The target was the bacterial toxin HicA.

Target sequence: MKGMESRIARIKANPSGVKFIELAKICTFYFGPPRHDSGSHHIYSMPWQGDPRINIQRNNNGMAKFYQVKQVVAALDKLEEMNRD

Starting minibinder sequence: DELEEIEEVIESLVKADALINKVEEEEEDDDDGGAAAAAAAALRAEIIAFFVRLDGRYRRALRSKKVSRLARASARWQFQRLRRFIRRRRSQ

Structure prediction before any mutation:
Amino acid sequence: MKGMESRIARIKANPSGVKFIELAKICTFYFGPPRHDSGSHHIYSMPWQGDPRINIQRNNNGMAKFYQVKQVVAALDKLEEMNRD
Amino acid sequence: DELEEIEEVIESLVKADALINKVEEEEEDDDDGGAAAAAAAALRAEIIAFFVRLDGRYRRALRSKKVSRLARASARWQFQRLRRFIRRRRSQ
Repeated sequence: MKGMESRIARIKANPSGVKFIELAKICTFYFGPPRHDSGSHHIYSMPWQGDPRINIQRNNNGMAKFYQVKQVVAALDKLEEMNRD
Repeated sequence: DELEEIEEVIESLVKADALINKVEEEEEDDDDGGAAAAAAAALRAEIIAFFVRLDGRYRRALRSKKVSRLARASARWQFQRLRRFIRRRRSQ
């Protein structure tokens, strides 16, 4: 079953309960492969200039950090807005 | 299925973007000998093959009204990266 948009809806509904690997799947799909992948760190370039790169990190329990999930959600919303018309 | 087609196109673009990253790493490597140059040339050939196969699929996928705005945005910017890379291959 596919559904990258369903995955986005889940992380928006519960940003504190997101596994790192799930967040990484979303980021890689929408923003392309990470520019840096150290196993516990992924850094993604954004398609727009001036905005910071997205950094996602895995904690000891395999979870993503809450504030980075929120940053990813904001970046996805911006990407969607850029493609109006 | 149009929705699966756009996701497959995007996954292929992600693979092409990863190859671009590898080419840029190989071209900036201060490696001695022709091994780095041969690896970069092989990767560039793979990237060109991706572009040839994806161009028609990408254009058809973007015509569908069923493709979400987010998927469309992702596909467009990744395809533009691929096109810019192909055009830059003449850099010296």

All structures and effects reported here came from a predictive model, not from measurement, and real binding may differ.

Step 1 was I10F/L70Y/W77Y. The binder's Ile10 had rested on the target's Phe29, its Leu70 on the target's Tyr30, Leu79 and Glu80, and its Trp77 on the target's Phe31 and Pro47. The variant was predicted to bind far worse than the starting design, which remained the template, the design on which further replacements were made. No reliable pose emerged. Rings at positions 10 and 70 may have been too bulky, though the three replacements could not be judged separately.

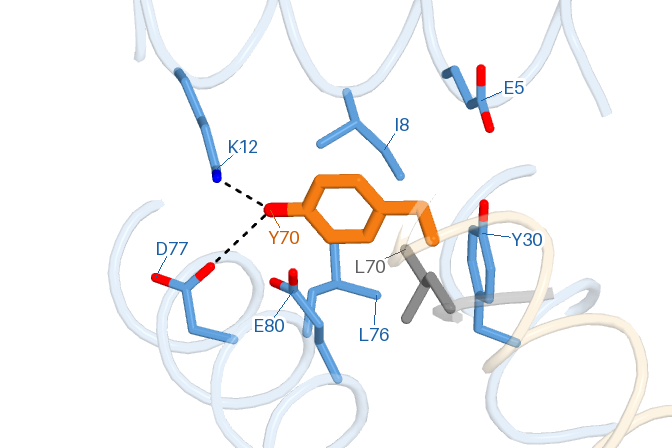
L70Y near the target's Glu5, Tyr30, Leu76 and Glu80, with the old side chain gray, the new one orange and target residues blue. Throughout, dashed lines are the polar contacts of just the one model drawn; the text counts only contacts that most of the models share.

Step 2 tried I10V/A18V/S74A. Ile10 and Ala18 had touched the target's Phe29 and Pro33, respectively, while Ser74 lay against the target's Tyr30 and hydrogen-bonded to the backbone of Phe29 and Tyr30. This combination scored below the template and was dropped. All three positions kept their packing partners, but alanine, lacking a hydroxyl, could not form the hydrogen bonds, and the binder's Arg72 lost the target's Asn83. These losses, or the shorter side chain at position 10, may have accounted for the decline.

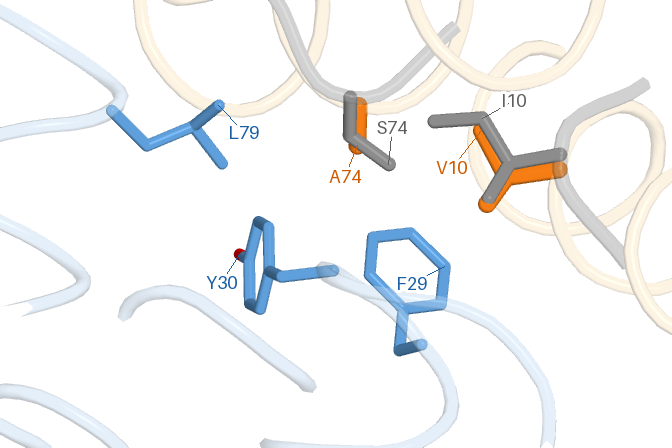
S74A and I10V with the target's Phe29, Tyr30 and Leu79.

In step 3, D17G/R72K changed an aspartate that packed on the target's Pro33 and an arginine that packed on the target's Asn83. The pair was predicted to stabilize the complex and became the template. Gly17 and Lys72 only grazed those partners, so the contacts did not explain the gain. Removing a carboxylate from beside a nonpolar proline ring was one possible benefit.

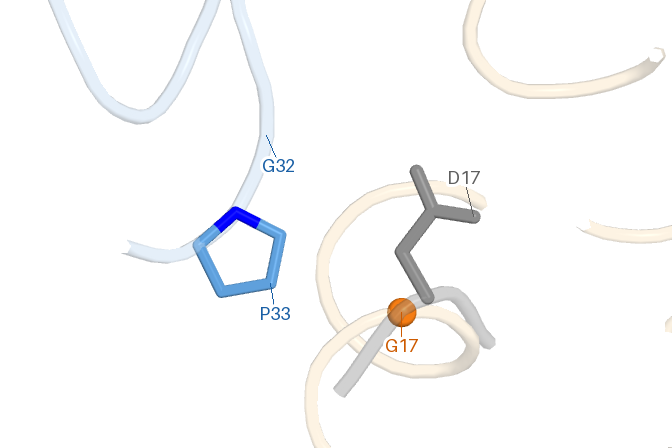
D17G beside the target's Gly32 and Pro33.

Step 4 introduced N21H/S74A/W77F. In the template, Asn21 hydrogen-bonded to the backbone of the target's Pro34, Ser74 packed on the target's Tyr30 and made its backbone hydrogen bonds, and Trp77 covered the target's Phe31, Ser45, Met46 and Pro47. The variant was predicted to bind better, and all three replacements were carried forward.

His21 kept the hydrogen bond and added packing on the target's Pro33. Ala74 retained only the packing on Tyr30, and Phe77 held every partner of the tryptophan except Ser45. The binder's Gln78 now also packed on the target's Phe31, whose backbone gained a hydrogen bond from the binder's Arg81. A smaller, wholly nonpolar ring at position 77 may have let this helix settle against the hydrophobic patch. S74A had now appeared in both a loss and a gain, leaving its own effect uncertain.

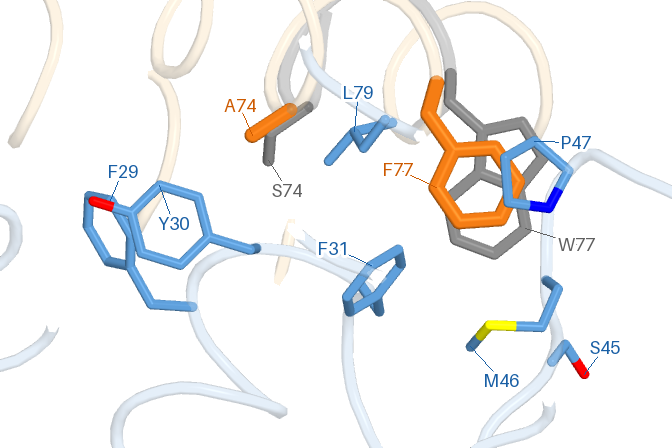
W77F and S74A with the target's Tyr30, Phe31, Met46 and Pro47.

E7L/S68A/R69Y followed in step 5. Glu7 had packed on the target's Phe29, Ser68 had hydrogen-bonded to the target's Glu5, and Arg69 had lain against the target's Arg84 despite their shared charge. The set was computed to be strongly unfavorable and was discarded. The binder could not be placed with confidence. Any relief of charge repulsion was perhaps outweighed by losing the serine hydroxyl, which tied a binder loop to the target.

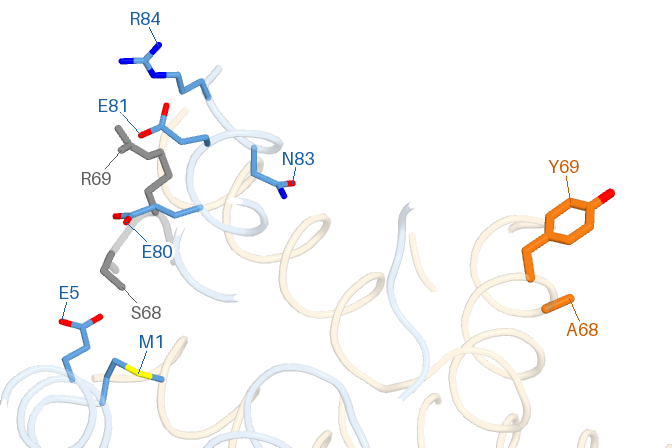
R69Y and S68A, overlaid on the template's pose, near the target's Glu5, Glu80 and Arg84.

Step 6 combined E7L/F77T/Q78S. Glu7 had touched the target's Phe29, and Phe77 the target's Phe31, Met46 and Pro47. Gln78 had hydrogen-bonded to the Phe29 backbone and packed on Phe31 and Gly32. The variant scored far below the template, which stayed in place. Its pose was uncertain. Threonine and serine were probably too short to cover the hydrophobic patch and reach the backbone.

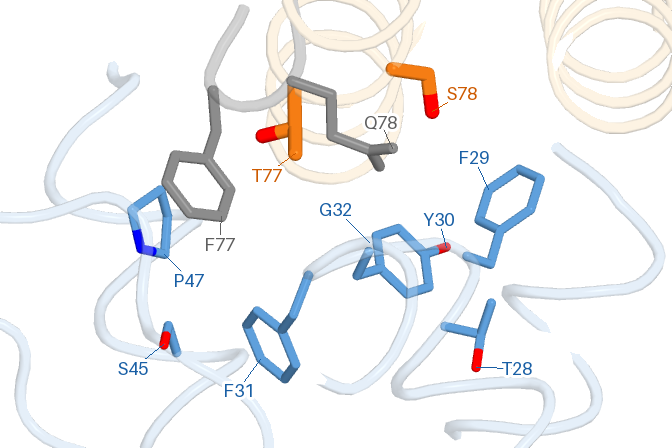
F77T and Q78S with the target's Phe29, Phe31, Gly32 and Pro47.

For step 7, E7S/L70M/A74L altered the binder's contacts with the target's Phe29 (Glu7), with Tyr30, Leu79 and Glu80 (Leu70), and with Tyr30 again (Ala74). These replacements were predicted to destabilize the complex severely and were not kept. No dependable arrangement was found. Position 74 had held only small residues close against the target, so leucine may have pushed the chains apart.

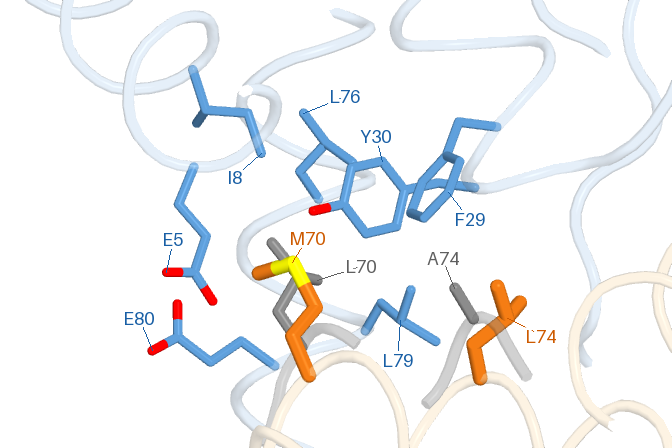
L70M and A74L with the target's Phe29, Tyr30, Leu79 and Glu80.

Step 8 made A71P/A73D/R81V, all in the binder's third helix. Ala71 had touched the target's Met1, Ala73 the target's Leu79 and Asn83, and Arg81 had hydrogen-bonded to the backbone of the target's Phe31. Predicted to bind far worse, the variant was set aside. It had no convincing pose, and each replacement carried a plausible cost: proline can distort a helix, aspartate would put charge against a leucine, and a valine side chain cannot donate a hydrogen bond.

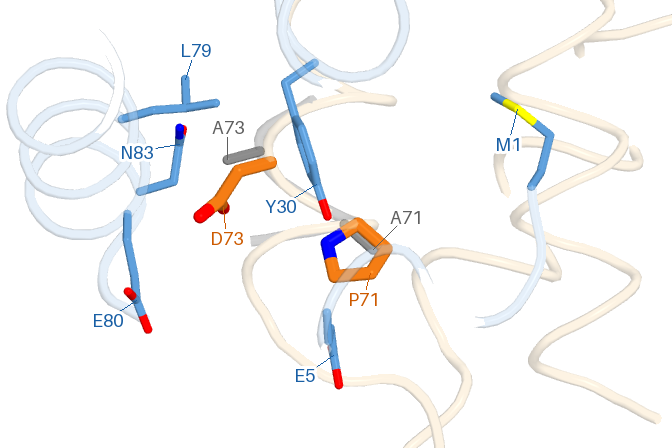
A73D and A71P with the target's Met1, Leu79 and Asn83.

In step 9, A18V/H21N replaced an alanine that skimmed the target's Pro33 and a histidine that packed on Pro33 and hydrogen-bonded to the Pro34 backbone. The variant scored about level with the template, which was retained. Asn21 kept the hydrogen bond but not the packing, Val18 made contact with Pro33, and the binder's Arg81 lost its bond to the target's Phe31. One contact with the proline may simply have substituted for another.

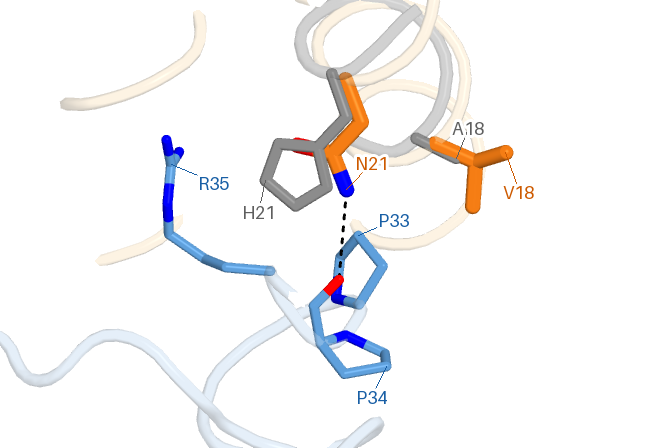
H21N and A18V beside the target's Pro33, Pro34 and Arg35.

Step 10 tested S68E/A74I/F77L. Ser68 had hydrogen-bonded to the target's Glu5, Ala74 had sat on the target's Tyr30, and Phe77 had spanned the target's Phe31, Met46 and Pro47. The combination was computed to be highly unfavorable and was rejected. Without a trustworthy pose, the likely causes were repulsion between two glutamates, crowding by the branched isoleucine, or loss of the flat aromatic surface.

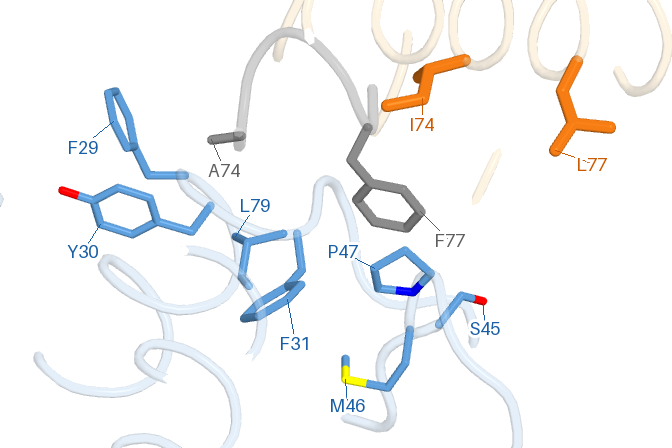
F77L and A74I, overlaid on the template's pose, with the target's Tyr30, Phe31 and Pro47.

Step 11 paired H21N/A71H. His21 had engaged the target's Pro33 and Pro34, and Ala71 the target's Met1. The variant was predicted to bind about as well as the template and did not displace it. His71 packed on the target's Glu5, Phe29 and Tyr30, suggesting room for a ring there. As in step 9, Asn21 kept only its backbone hydrogen bond, and the binder's Arg81 lost its own. Two neutral results with asparagine restored suggested that His21 was not essential, although either accompanying replacement could have compensated.

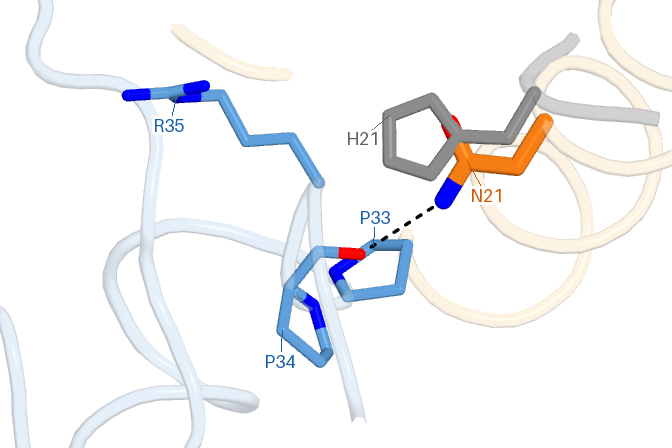
H21N beside the target's Pro33, Pro34 and Arg35.

I10L/V14H, in step 12, changed two residues of the first helix, which had packed on the target's Phe29 and Thr28, respectively. This pair scored far below the template and was abandoned. Leu10 still met Phe29, but His14 only brushed the target's Thr28, Gly32 and Pro33. The binder's Ile6 and Glu7 gained contacts with the target's Met1, and its Gln78 bonded to the backbone of the target's Tyr30. The larger, more polar histidine may have shifted the helix, with the added contacts reflecting a poorer fit.

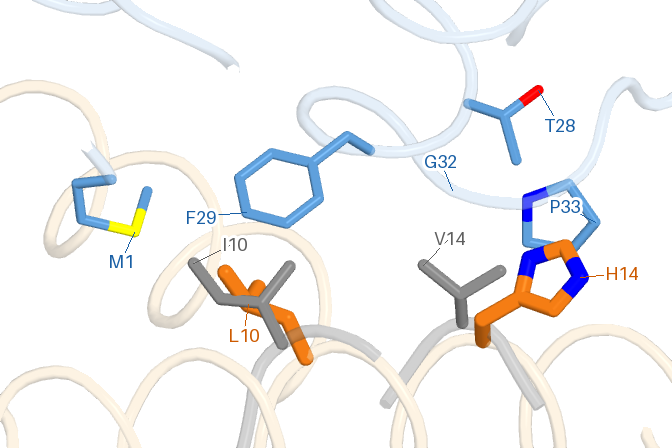
V14H and I10L with the target's Thr28, Phe29, Gly32 and Pro33.

Step 13 applied V52E/R59E to the second helix, where neither original residue had a stable contact with the target. The replacements were predicted to destabilize the complex, and the template stood. Neither glutamate engaged the target, and the only gain was the binder's Leu3 packing on the target's Met1. The interface offered no explanation, though added negative charge may have affected the binder's own fold.

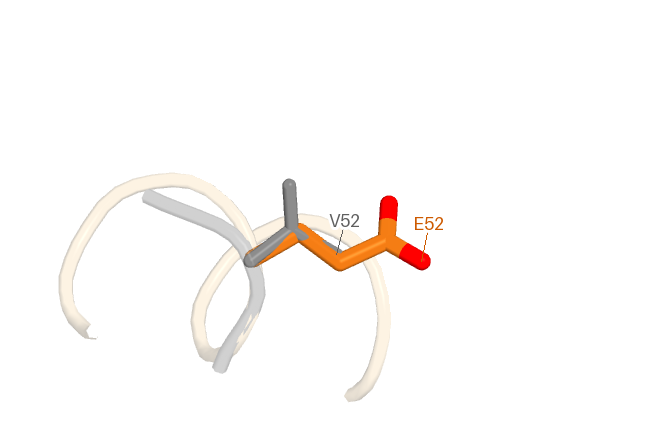
V52E, with no target residue near enough to be drawn.

Step 14 was L3A/A74V. Leu3 had made only glancing contact with the target's Met1, and Ala74 had packed on the target's Tyr30. The variant was predicted to bind far worse and was not adopted. Ala3 had no lasting contact, while Val74 still touched Tyr30. However, the binder's His21 lost its packing on the target's Pro33, and its Gln78 lost that on Phe31 and Gly32. Since Leu3 had made so little contact, the likelier cause was valine wedging the interface open with its two extra methyl groups.

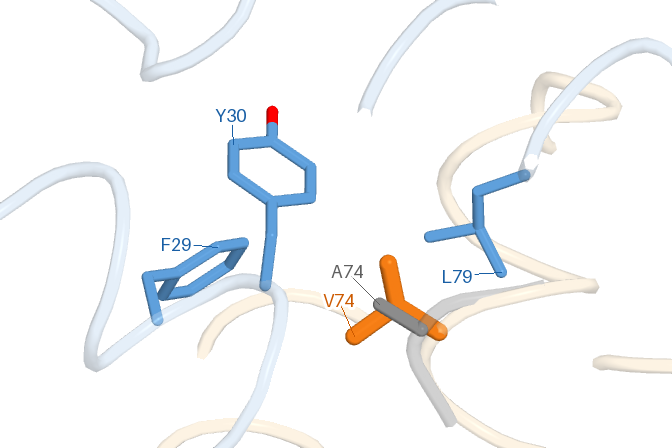
A74V with the target's Phe29, Tyr30 and Leu79.

In step 15, S68R/A74S/R76F replaced the binder's hydrogen-bond partners for the target's Glu5 (Ser68) and Asn83 (Arg76), along with the alanine on the target's Tyr30. The set was computed to be very unfavorable and went no further. The pose could not be established. Serine had been accommodated at position 74 earlier, so suspicion fell on the other two replacements. Phenylalanine could not keep the bond to Asn83, and arginine, though opposite in charge to Glu5, may have been too long.

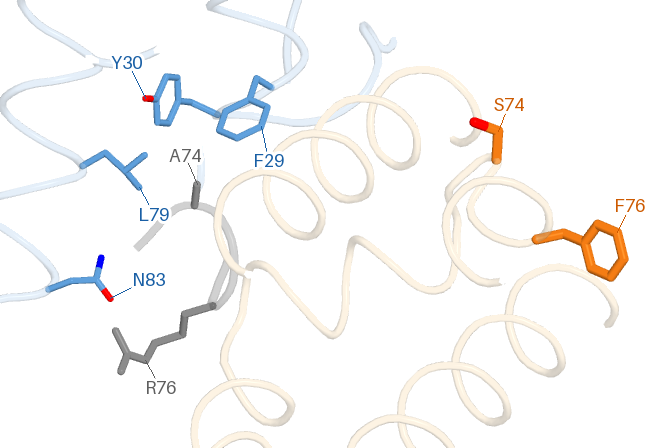
R76F and A74S, overlaid on the template's pose, with the target's Tyr30, Leu79 and Asn83.

Step 16 brought E11L/A74E/F77N. Glu11 had been at the fringe of the target's Phe29, Ala74 on Tyr30, and Phe77 on Phe31, Met46 and Pro47. The variant fell far below the template in score and was discarded. No credible complex was obtained, perhaps because a carboxylate and an amide would have had to shed water to face largely nonpolar surfaces.

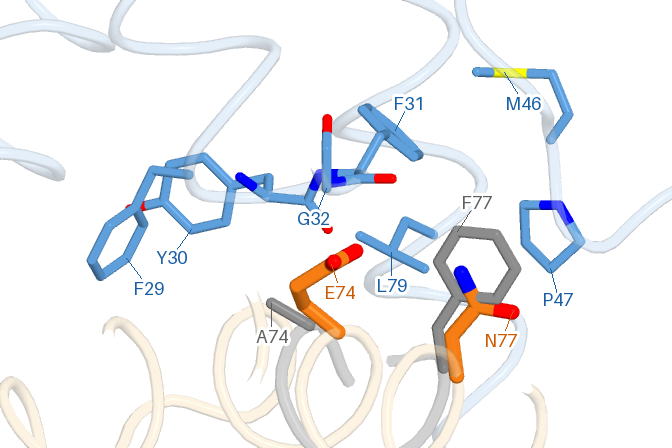
F77N and A74E, overlaid on the template's pose, with the target's Tyr30, Phe31 and Pro47.

Step 17 used I10V/A74H/F77S, at positions that had packed on the target's Phe29, Tyr30 and the Phe31 patch, respectively. It was predicted to destabilize the complex greatly, leaving the template unchanged. The binding mode was unresolved. Histidine probably added bulk where space was scarce, while serine removed it where the target needed covering.

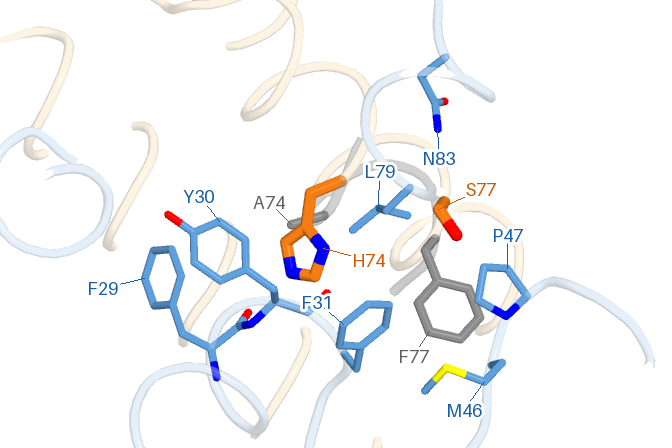
F77S and A74H, overlaid on the template's pose, with the target's Tyr30, Phe31 and Pro47.

Step 18 examined I10L/R76S/Q78F. Ile10 had packed on the target's Phe29, Arg76 had hydrogen-bonded to the target's Asn83, and Gln78 had bonded to the Phe29 backbone while lying on Phe31 and Gly32. The variant was predicted to bind far worse and was dropped. It too lacked a reliable pose. Serine was probably too short to reach Asn83, and phenylalanine had no amide to offer the backbone.

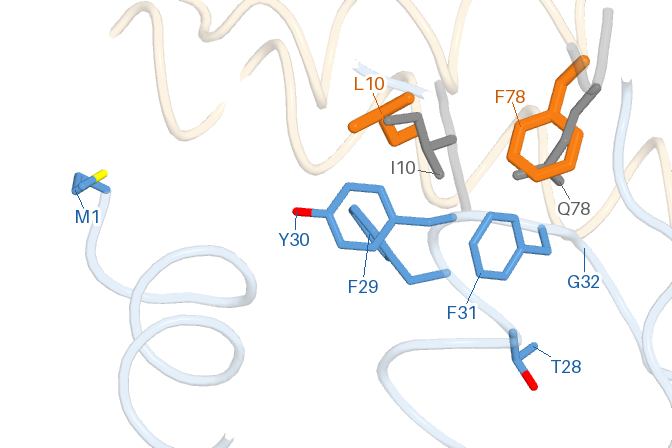
Q78F and I10L with the target's Phe29, Phe31 and Gly32.

The best design overall came from step 4 and carried D17G/N21H/R72K/S74A/W77F. It was predicted to bind far better than the starting design, with a confidently modelled interface.

Final sequence: DELEEIEEVIESLVKAGALIHKVEEEEEDDDDGGAAAAAAAALRAEIIAFFVRLDGRYRRALRSKKVSRLAKAAARFQFQRLRRFIRRRRSQ

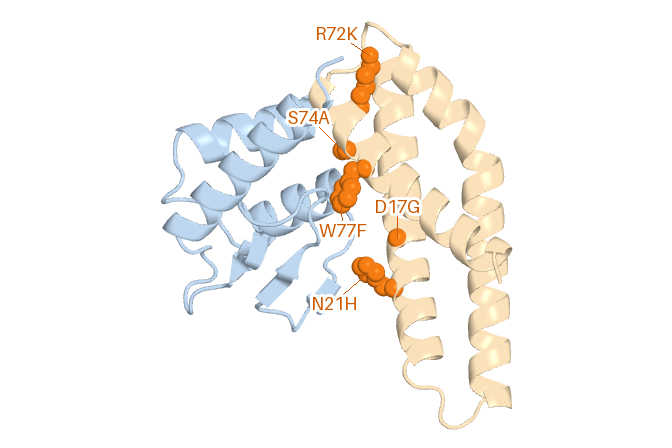
The final complex, with the target pale blue, the binder pale orange and side chains that differ from the start as orange spheres.

Because replacements always came in groups, the preferences of single positions remained inferences. The predictions favored a binder whose third helix lay close against the target's Phe29 to Phe31, with leucine at 70 and alanine at 73 meeting the target's Leu79, a very small residue at 74 against Tyr30, and an aromatic ring at 77 over Phe31, Met46 and Pro47, phenylalanine in the best design. Around this core they favored the binder's Ser68, Arg76 and Gln78 as hydrogen-bond partners for the target's Glu5, Asn83 and Phe29 backbone. On the first helix, they favored Ile10 and Val14 against the target's Phe29 and Thr28, with either histidine or asparagine at 21 to reach the Pro34 backbone.

The predictions disfavored variants with anything larger than serine at 74, a nonaromatic residue at 77, a bulky polar residue at 14, or replacements of the hydrogen-bonding side chains at 68, 76 and 78. Close fit appeared to matter more than added contacts.